The target is the Smr domain-containing protein from Mesangiospermae.

Target sequence: MSCIFDSLILLVGMLMERCTWQARQAYLIGNKALAKELSIKGQAYNSQMKAAHEKAREAIYRQRNPGSLQRGSDRLIDLHGLHVSEAIHILKVELGSLRGMARASGERMQVMVCVGTGHHTKGSRTARLPIAVEQFLLDEGLHYTQPQPGLLRVAVY

Starting minibinder: NNRSPEERAFAKMIKQLLRELRAAGALSAEDAARLIRRVDAGEIQSARDAFDAISEAGPGQMQLIVEVTVKFTKRFMTDPDYRRRVLQ

Co-folded model of the target and the binder:
Amino acid sequence: MSCIFDSLILLVGMLMERCTWQARQAYLIGNKALAKELSIKGQAYNSQMKAAHEKAREAIYRQRNPGSLQRGSDRLIDLHGLHVSEAIHILKVELGSLRGMARASGERMQVMVCVGTGHHTKGSRTARLPIAVEQFLLDEGLHYTQPQPGLLRVAVY
Amino acid sequence: NNRSPEERAFAKMIKQLLRELRAAGALSAEDAARLIRRVDAGEIQSARDAFDAISEAGPGQMQLIVEVTVKFTKRFMTDPDYRRRVLQ
């Protein structure tokens, strides 16, 4: 999912860059009104793309983590299909929140983290996600087990 | 066929963009159909391939092409029902 989003964003970027080039050509031949119009439109489109990408990332996270706002020890954080940087950011936020709750309650908490398996895709960016999440957990000193492929049980305290 | 699910999704996505470009008048019906056939033939497999093909086919329509592509991208990324229909 996010891989084809990245492809679209890259395509839009290249098309907008060609439009920026056209704006420069209009300016050089003295059509400053056209050059300004093209430049303003390009800036607006770039802002719209950044906002749409952030909204899509949040929507994917919410769709995969419907219980992230619920109290309890049986939380699931579903990161499969996300880019590594997106997944690590979400994980930092969610585990930080859970650590705060665990310390306030005095209870150890467990959370399930779905990272997927990366099966059968050469050079797939999703194949790097399980590795990156495990490295992050190790770096944070968090204990975890792997009850099944693509699923981590993380102890939070 | 031998394409991965990700490659098939990309192809469906680009073909829908090409249809939107045709509908907006950014590409002629002939150019859009030709590019759709190239997608189906596996000749357009990346964002670079799509950029090259689209910009070659519609060099005088780049502003309209960007406008349509931005609108398509926003909808595809933020509307899961639309995205599902495109990728079905």
């Amino acid at each position: 999912m996010s891989c084809i989003f990245d492809s679209l964003i890259l395509l839009v970027g290249m098309l907008m860059e060609r439009c920026t080039w056209q704006a420069r050509q209009a300016y050089l031949i003295g059509n400053k009104a056209l050059a300004k119009e093209l430049s303003i439109k390009g800036q607006a489109y770039n802002s719209q793309m950044k906002a749409a990408h952030e909204k899509a990332r949040e929507a994917i996270y919410r769709q995969r983590n419907p219980g992230s706002l619920q109290r309890g020890s049986d939380r699931l954080i579903d990161l499969h299909g996300l880019h590594v940087s997106e997944a690590i950011h979400i994980l930092k936020v969610e585990l930080g929140s859970l650590r705060g709750m665990a310390r306030a309650s005095g209870e150890r908490m467990q959370v399930m983290v779905c990272v997927g398996t990366g099966h059968h895709t050469k050079g797939s960016r999703t194949a790097r996600l399980p590795i990156a999440v495990e490295q992050f957990l190790l770096d944070e000193g968090l204990h975890y087990t792997q009850p099944q492929p693509g699923l981590l049980r993380v102890a939070v305290y | 066929n031998n394409r991965s699910p990700e490659e098939r999704a990309f192809a469906k996505m680009i073909k829908q963009l090409l249809r939107e470009l045709r509908a907006a008048g950014a590409l002629s019906a002939e150019d859009a159909a030709r590019l759709i056939r190239r997608v189906d033939a596996g000749e357009i497999q990346s964002a670079r391939d799509a950029f090259d093909a689209i910009s070659e086919a519609g060099p005088g329509q780049m502003q309209l092409i960007v406008e349509v592509t931005v609108k398509f991208t926003k909808r595809f990324m933020t509307d899961p029902d639309y995205r599902r229909r495109v990728l079905q």

All structures and outcomes here are computed predictions, with no experimental confirmation.

Problem: Say whether L17I+V70L+R83L hurts or helps predicted binding.

Solution: Neither, so the starting design remains the parent, the best design so far. On binder helix 4, Leu70 keeps valine's contacts with target Tyr45 and Met49 and adds Val12. Binder Leu83 holds target Phe5 but loses Met1, while binder Ile17 only grazes the target. Small gains and losses may cancel.

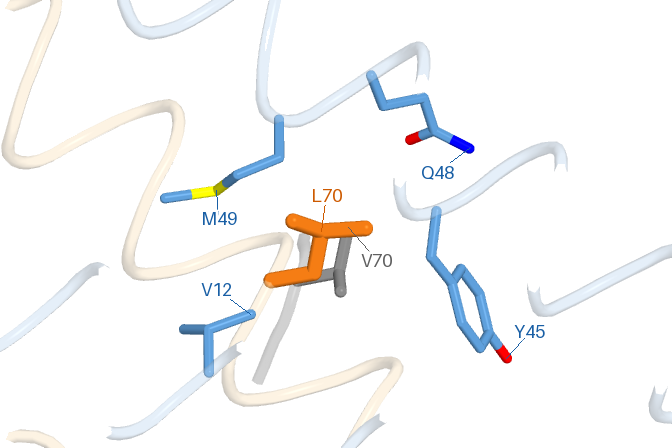
V70L, with the old side chain gray, the new one orange, and target Val12, Tyr45, Gln48 and Met49 blue. Here and below, any dashes link polar atoms that lie close in one sampled model; a bond that most other predictions lack is treated as absent in the text.

Problem: Does L17F+M62Q improve predicted binding?

Solution: No, it's roughly neutral, and the parent stays. On binder helix 1, Phe17 rests against target Leu11, which leucine only brushed. On helix 4, Gln62 keeps target Arg18 and Gln22 but gives up methionine's contact with Leu15, so one hydrophobic contact may simply replace another.

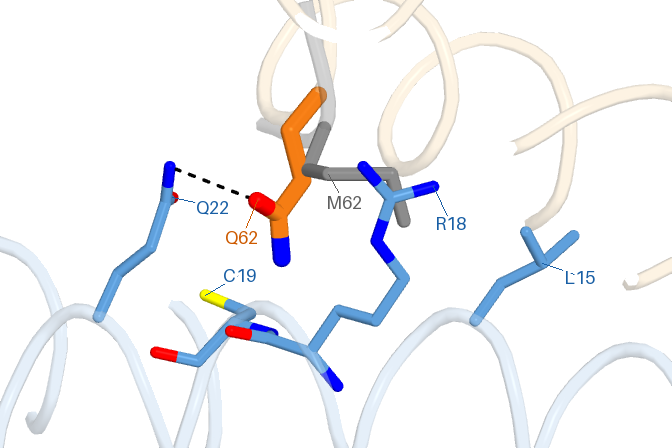
M62Q beside target Leu15, Arg18, Cys19 and Gln22.

Problem: In your view, is the I14M+G58A+V70I mutant a gain or a loss?

Solution: Seemingly a wash in the prediction, so it is set aside. Binder Ile70 reaches target Val12, but binder Thr73 loses that same contact. Binder Met14 and Ala58 make little or no contact. Neither mutant with a larger residue at position 70 gains, suggesting that valine suffices.

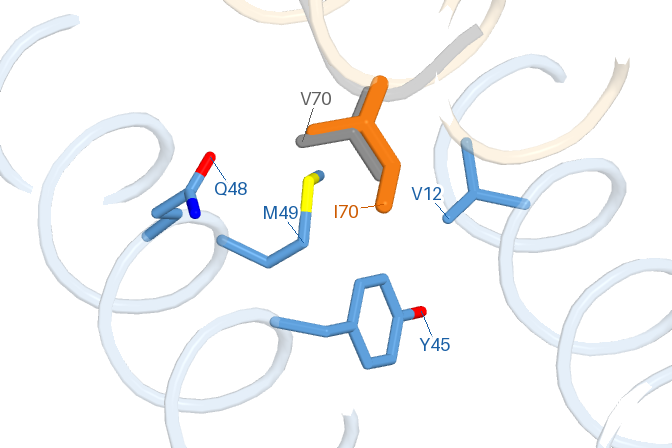
V70I beside target Val12, Tyr45, Gln48 and Met49.

Problem: Is Q63S+F72L likely to be harmful to binding?

Solution: No, it is predicted to be neutral, and the parent is unchanged. On binder helix 4, Gln63 lies against target Leu38 and Lys41, whereas serine hydrogen-bonds to Lys41. Shrinking binder Phe72 to leucine loses target Leu8. The new bond may offset the lost packing.

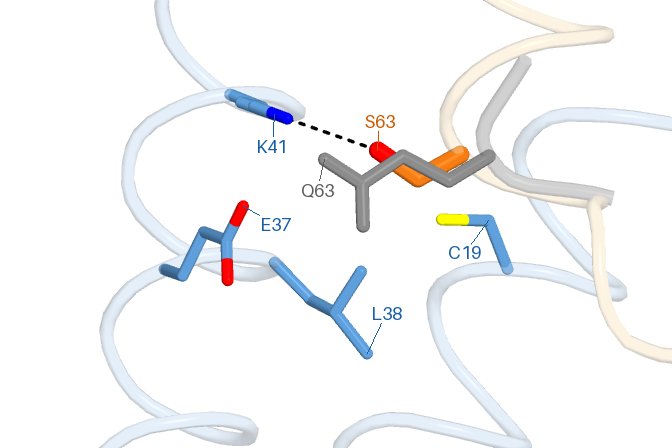
Q63S near target Glu37, Leu38 and Lys41.

Problem: Would you keep the A50R+Q61N+V66L mutant or drop it?

Solution: Keep it; predicted binding improves, and it becomes the parent. On binder helix 3, Arg50 retains alanine's contact with target Leu11 and adds a hydrogen bond to Ser7. Binder Leu66 meets target Leu15, Met16, Cys19 and Tyr45 as valine did, perhaps filling that hydrophobic patch better. Asn61, in a binder loop, has no lasting target contact. No single edit can be given the credit.

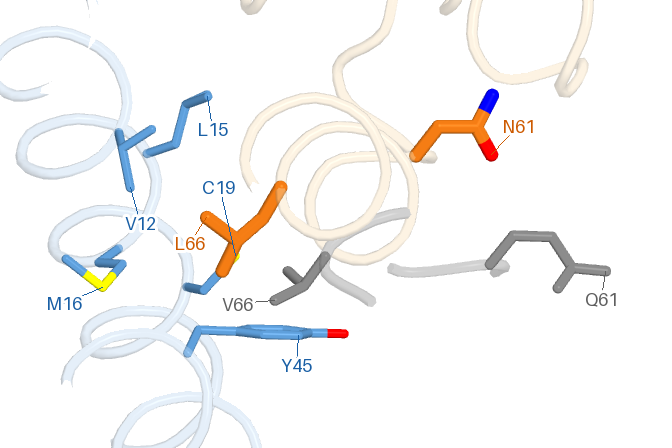
V66L and Q61N, with target Leu15, Met16, Cys19 and Tyr45.

Problem: Say whether I14Q+F51V+M77S hurts or helps predicted binding.

Solution: It hurts greatly and is dropped. Binder Met77, on helix 4, spans target Phe5, Ile9, Ala52 and His53, but serine reaches only Ala52. On binder helix 3, Val51 exchanges target Leu15 for Leu11, while binder position 14 stays off the interface. Lost hydrophobic bulk probably outweighs a new salt bridge and hydrogen bond from binder Asp52 and Ser55 to target Arg18. Binder Arg48 also comes near that arginine and may repel it.

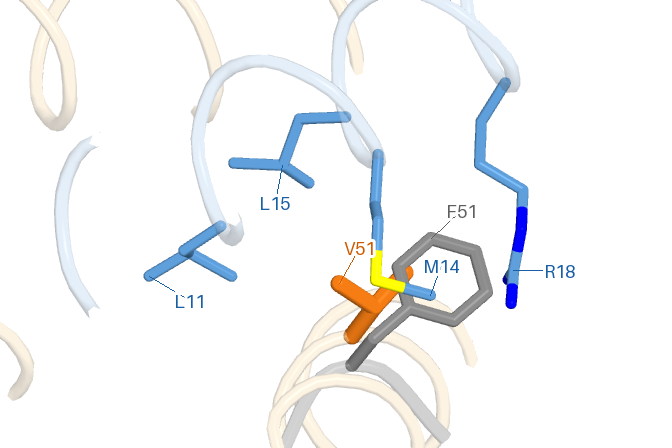
F51V beside target Leu11, Met14, Leu15 and Arg18.

Problem: Does E6D+F51Y improve predicted binding?

Solution: Yes, and both edits enter the parent. Binder Tyr51 keeps an aromatic ring against target Met14, Leu15 and Arg18 and adds a hydrogen bond to Arg18. On binder helix 1, Asp6 loses glutamate's faint contact with target Cys3. The new bond is a plausible contributor, but the edits are not tested separately.

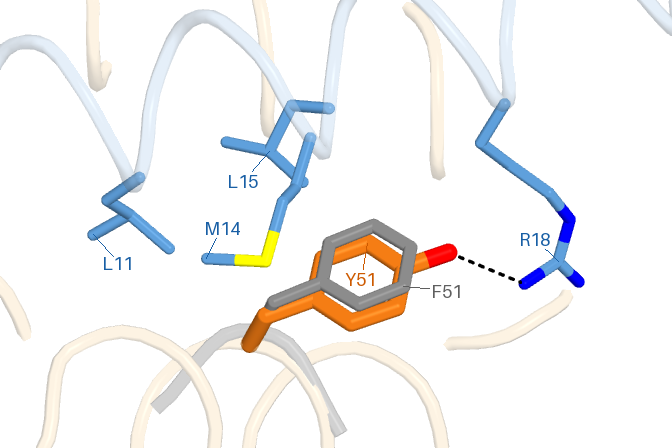
F51Y beside target Leu11, Met14, Leu15 and Arg18.

Problem: Would you call the R50A+Q63L mutant a gain or a loss?

Solution: Seemingly a loss in predicted binding, so the parent stays. Binder Ala50 loses the hydrogen bond to target Ser7. In this parent, binder Gln63 touches target Cys19 and Leu38 and hydrogen-bonds to Gln22. Leucine instead lies against target Glu37, Leu38 and Lys41, with no polar group to offer the charged pair. Either edit could be costly.

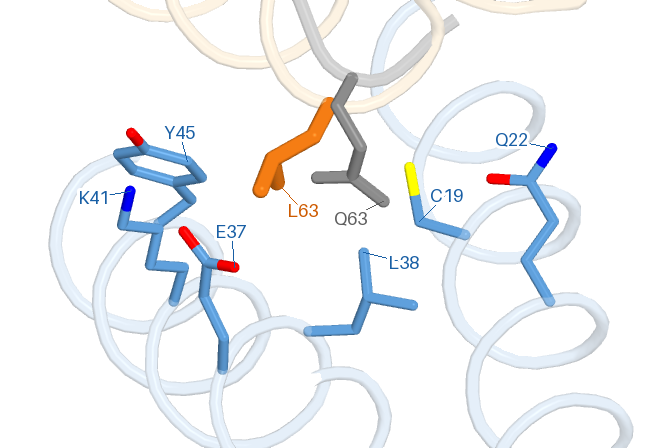
Q63L among target Cys19, Gln22, Glu37, Leu38 and Lys41.

Problem: Is L17E+S55R+F72W likely to be harmful to binding?

Solution: Yes, it is predicted to be very harmful and is discarded. The binder can no longer be placed reliably, so only the old contacts offer clues. Binder Glu17 would bring a charge near hydrophobic target Leu11, and binder Arg55 could repel target Arg18. Tryptophan might also crowd the spot where binder Phe72 meets target Leu8.

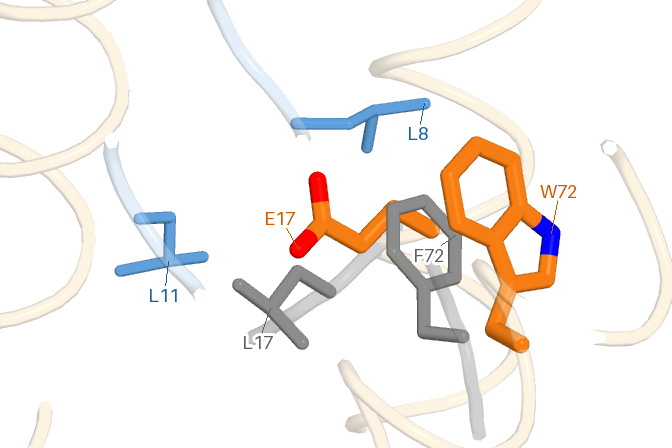
F72W and L17E, with target Leu8 and Leu11.

Problem: Would you keep the Y51F+K74V mutant or drop it?

Solution: Keep it; modelled binding improves, making this the parent. Binder Phe51 gives up the hydrogen bond to target Arg18, and Val74, on binder helix 4, gives up lysine's bond to target Gln48. Both keep their packing partners, with valine against target Gln48 and Ala52. A compact nonpolar residue may suit that spot, though the contacts do not explain the gain. The tyrosine's bond appears dispensable.

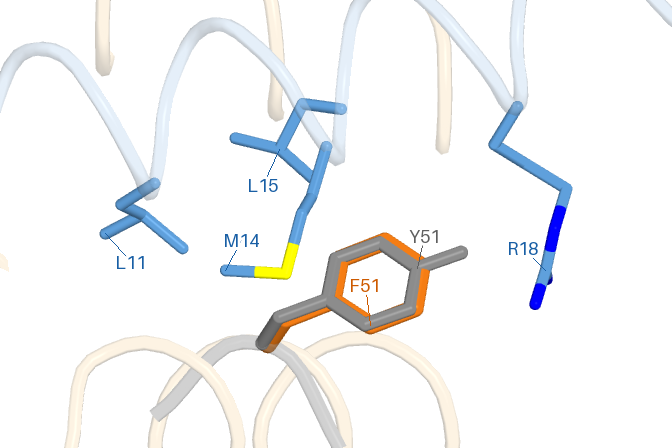
Y51F beside target Leu11, Met14, Leu15 and Arg18.

Problem: Say whether S55T+Q63L+K71P hurts or helps predicted binding.

Solution: It hurts, and the parent stands. Binder Leu63 leaves target Cys19 for Glu37 and Lys41, while Thr55, on binder helix 3, only skims target Leu15 and Arg18. Binder position 71 has no stable target contact before or after, but proline there could distort helix 4.

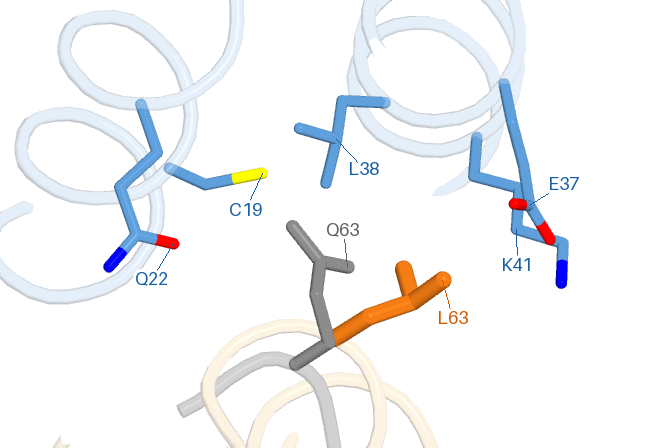
Q63L near target Cys19, Glu37, Leu38 and Lys41.

Problem: Does D6L+S55T+Q63L improve predicted binding?

Solution: No, it makes predicted binding worse and is dropped. Binder Leu6 gains contacts with target Cys3 and Ile4 that aspartate lacked, and binder Thr55 remains marginal. Binder Leu63 again loses target Cys19 and meets Lys41. This mutant falls behind even without a proline.

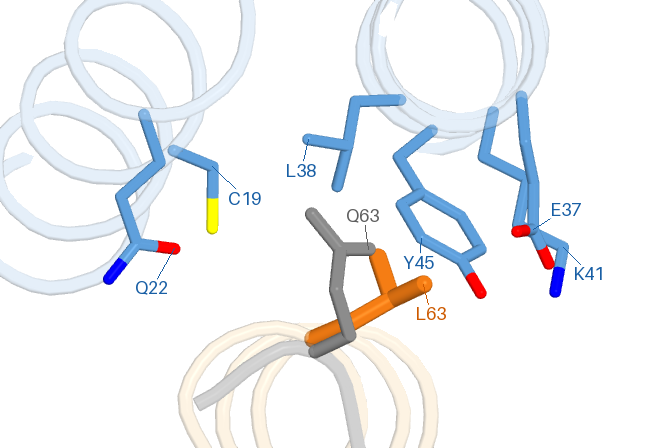
Q63L with target Cys19, Leu38, Lys41 and Tyr45.

Problem: On the parent carrying Phe51 and Val74, is R50A+Q63L a gain or a loss?

Solution: Seemingly a loss in the prediction, so neither edit is kept. Binder Ala50 forfeits the bond to target Ser7, and binder Leu63 trades target Cys19 for Glu37 and Lys41. This parent's Gln63 has no hydrogen bond to target Gln22, so breaking that bond cannot explain both results for this pair.

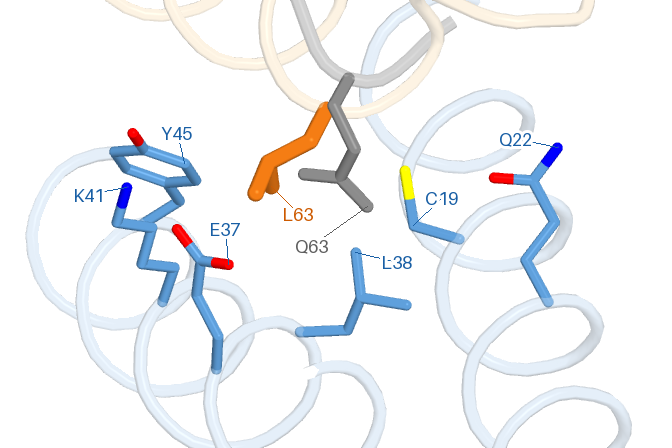
Q63L among target Cys19, Gln22, Glu37, Leu38 and Lys41.

Problem: Is S55T+Q63L likely to be harmful to binding?

Solution: Yes, it is expected to be harmful, and the parent stays. Binder Thr55 hardly engages the target, and binder Leu63 keeps only target Leu38. Here leucine does not settle against the charged residues, so losing target Cys19 is the more consistent explanation.

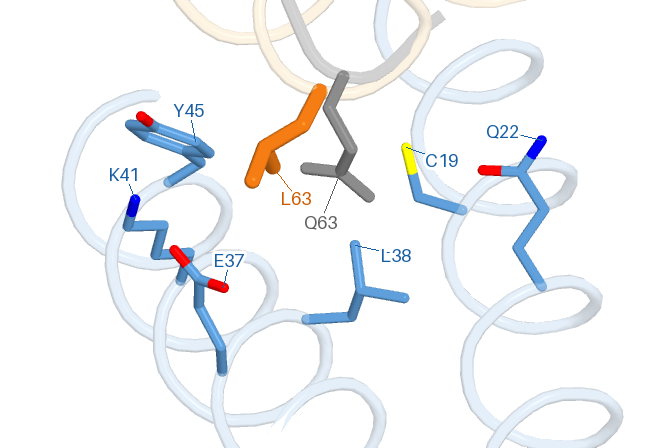
Q63L near target Cys19, Glu37, Leu38 and Lys41.

Problem: Would you keep the V74T+T78V mutant or drop it?

Solution: Drop it; predicted binding suffers. Binder Thr74 still touches target Ala52 but replaces packing against Gln48 with a hydrogen bond. One helical turn along, binder Val78 meets target Ala52 and Lys55 just as threonine did. Shapes change little, which suggests that the placement of the hydroxyl matters, though either edit could be responsible.

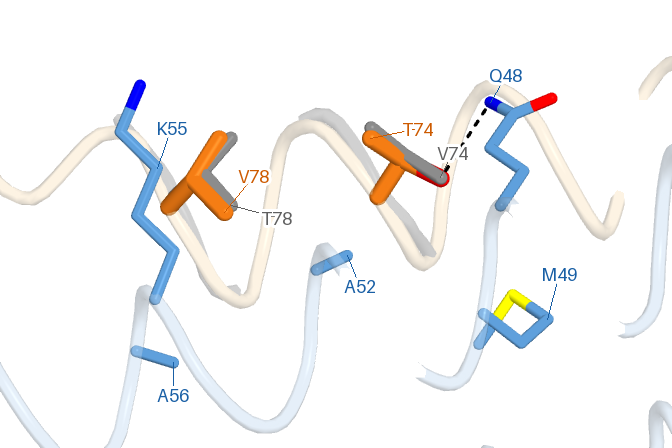
V74T and T78V beside target Gln48, Ala52 and Lys55.

Problem: Say whether D6L+Q63L hurts or helps predicted binding.

Solution: It hurts and is not carried forward. Binder Leu6 picks up target Cys3 and Ile4, while binder Leu63 shifts from target Cys19 toward Glu37 and Lys41. With binder positions 50 and 55 untouched, suspicion falls more firmly on Q63L.

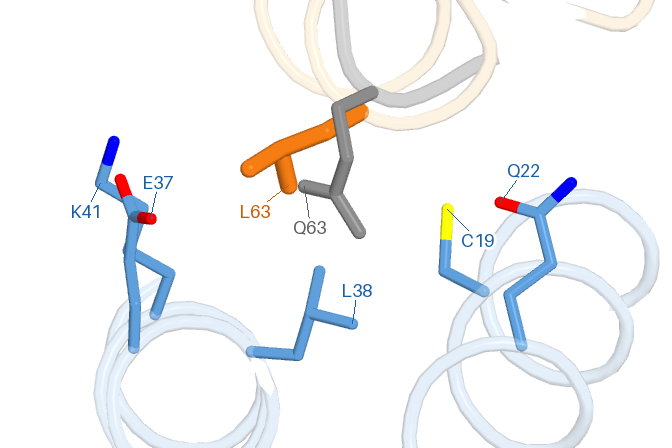
Q63L with target Cys19, Gln22, Glu37, Leu38 and Lys41.

Problem: Does R50A+S55T+Q63L improve predicted binding?

Solution: No, the prediction worsens, and the parent stays. Binder Ala50 loses the bond to target Ser7, binder Leu63 loses target Cys19, and binder Thr55 adds little. Binder Ala47 gains target Ser7 and Leu11, but binder Phe10 lets go of target Cys3 and Ile4, so the repacking apparently fails to compensate.

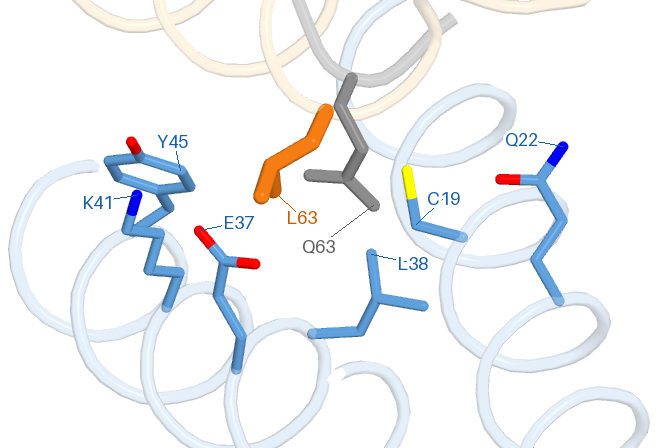
Q63L among target Cys19, Glu37, Leu38, Lys41 and Tyr45.

The best design overall is the Y51F+K74V mutant, which differs from the start by E6D+A50R+Q61N+V66L+K74V. It is predicted to bind far better than the starting design, with a confidently modelled interface.

Final sequence: NNRSPDERAFAKMIKQLLRELRAAGALSAEDAARLIRRVDAGEIQSARDRFDAISEAGPGNMQLILEVTVKFTVRFMTDPDYRRRVLQ

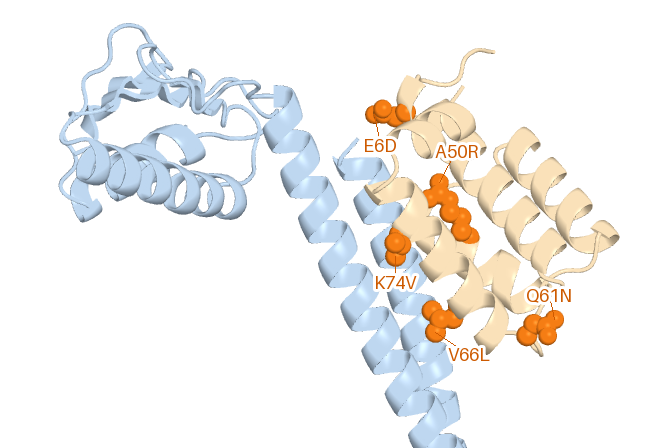
The final complex, with the target pale blue, the binder pale orange, and side chains that differ from the start as orange spheres.

The predictions favor a broad hydrophobic face against this target's helices, carried mostly by binder helix 4. There, Leu66 covers target Leu15, Met16, Cys19 and Tyr45, and binder Val70 is large enough for target Tyr45 and Met49. Binder Phe72 and Phe76 cover target Leu8, while the long binder Met77 bridges target Phe5, Ile9, Ala52 and His53. From helix 1, binder Phe10 and Met13 meet target Ile4.

The favored designs also have an aromatic ring at binder position 51, against target Met14, Leu15 and Arg18. They pair binder Arg50 with target Ser7 and keep binder Gln63 against target Cys19 and Leu38. Near target Ala52, they prefer valine at binder position 74 and threonine at 78 to the reverse.

The predictions argue against leucine at binder position 63, although serine appears tolerated. They also disfavor shrinking binder positions 51 and 77 together, and combining charges at 17 and 55 with tryptophan at 72. These preferences are inferred from edits made in groups, and an added hydrogen bond is no guarantee of better predicted binding.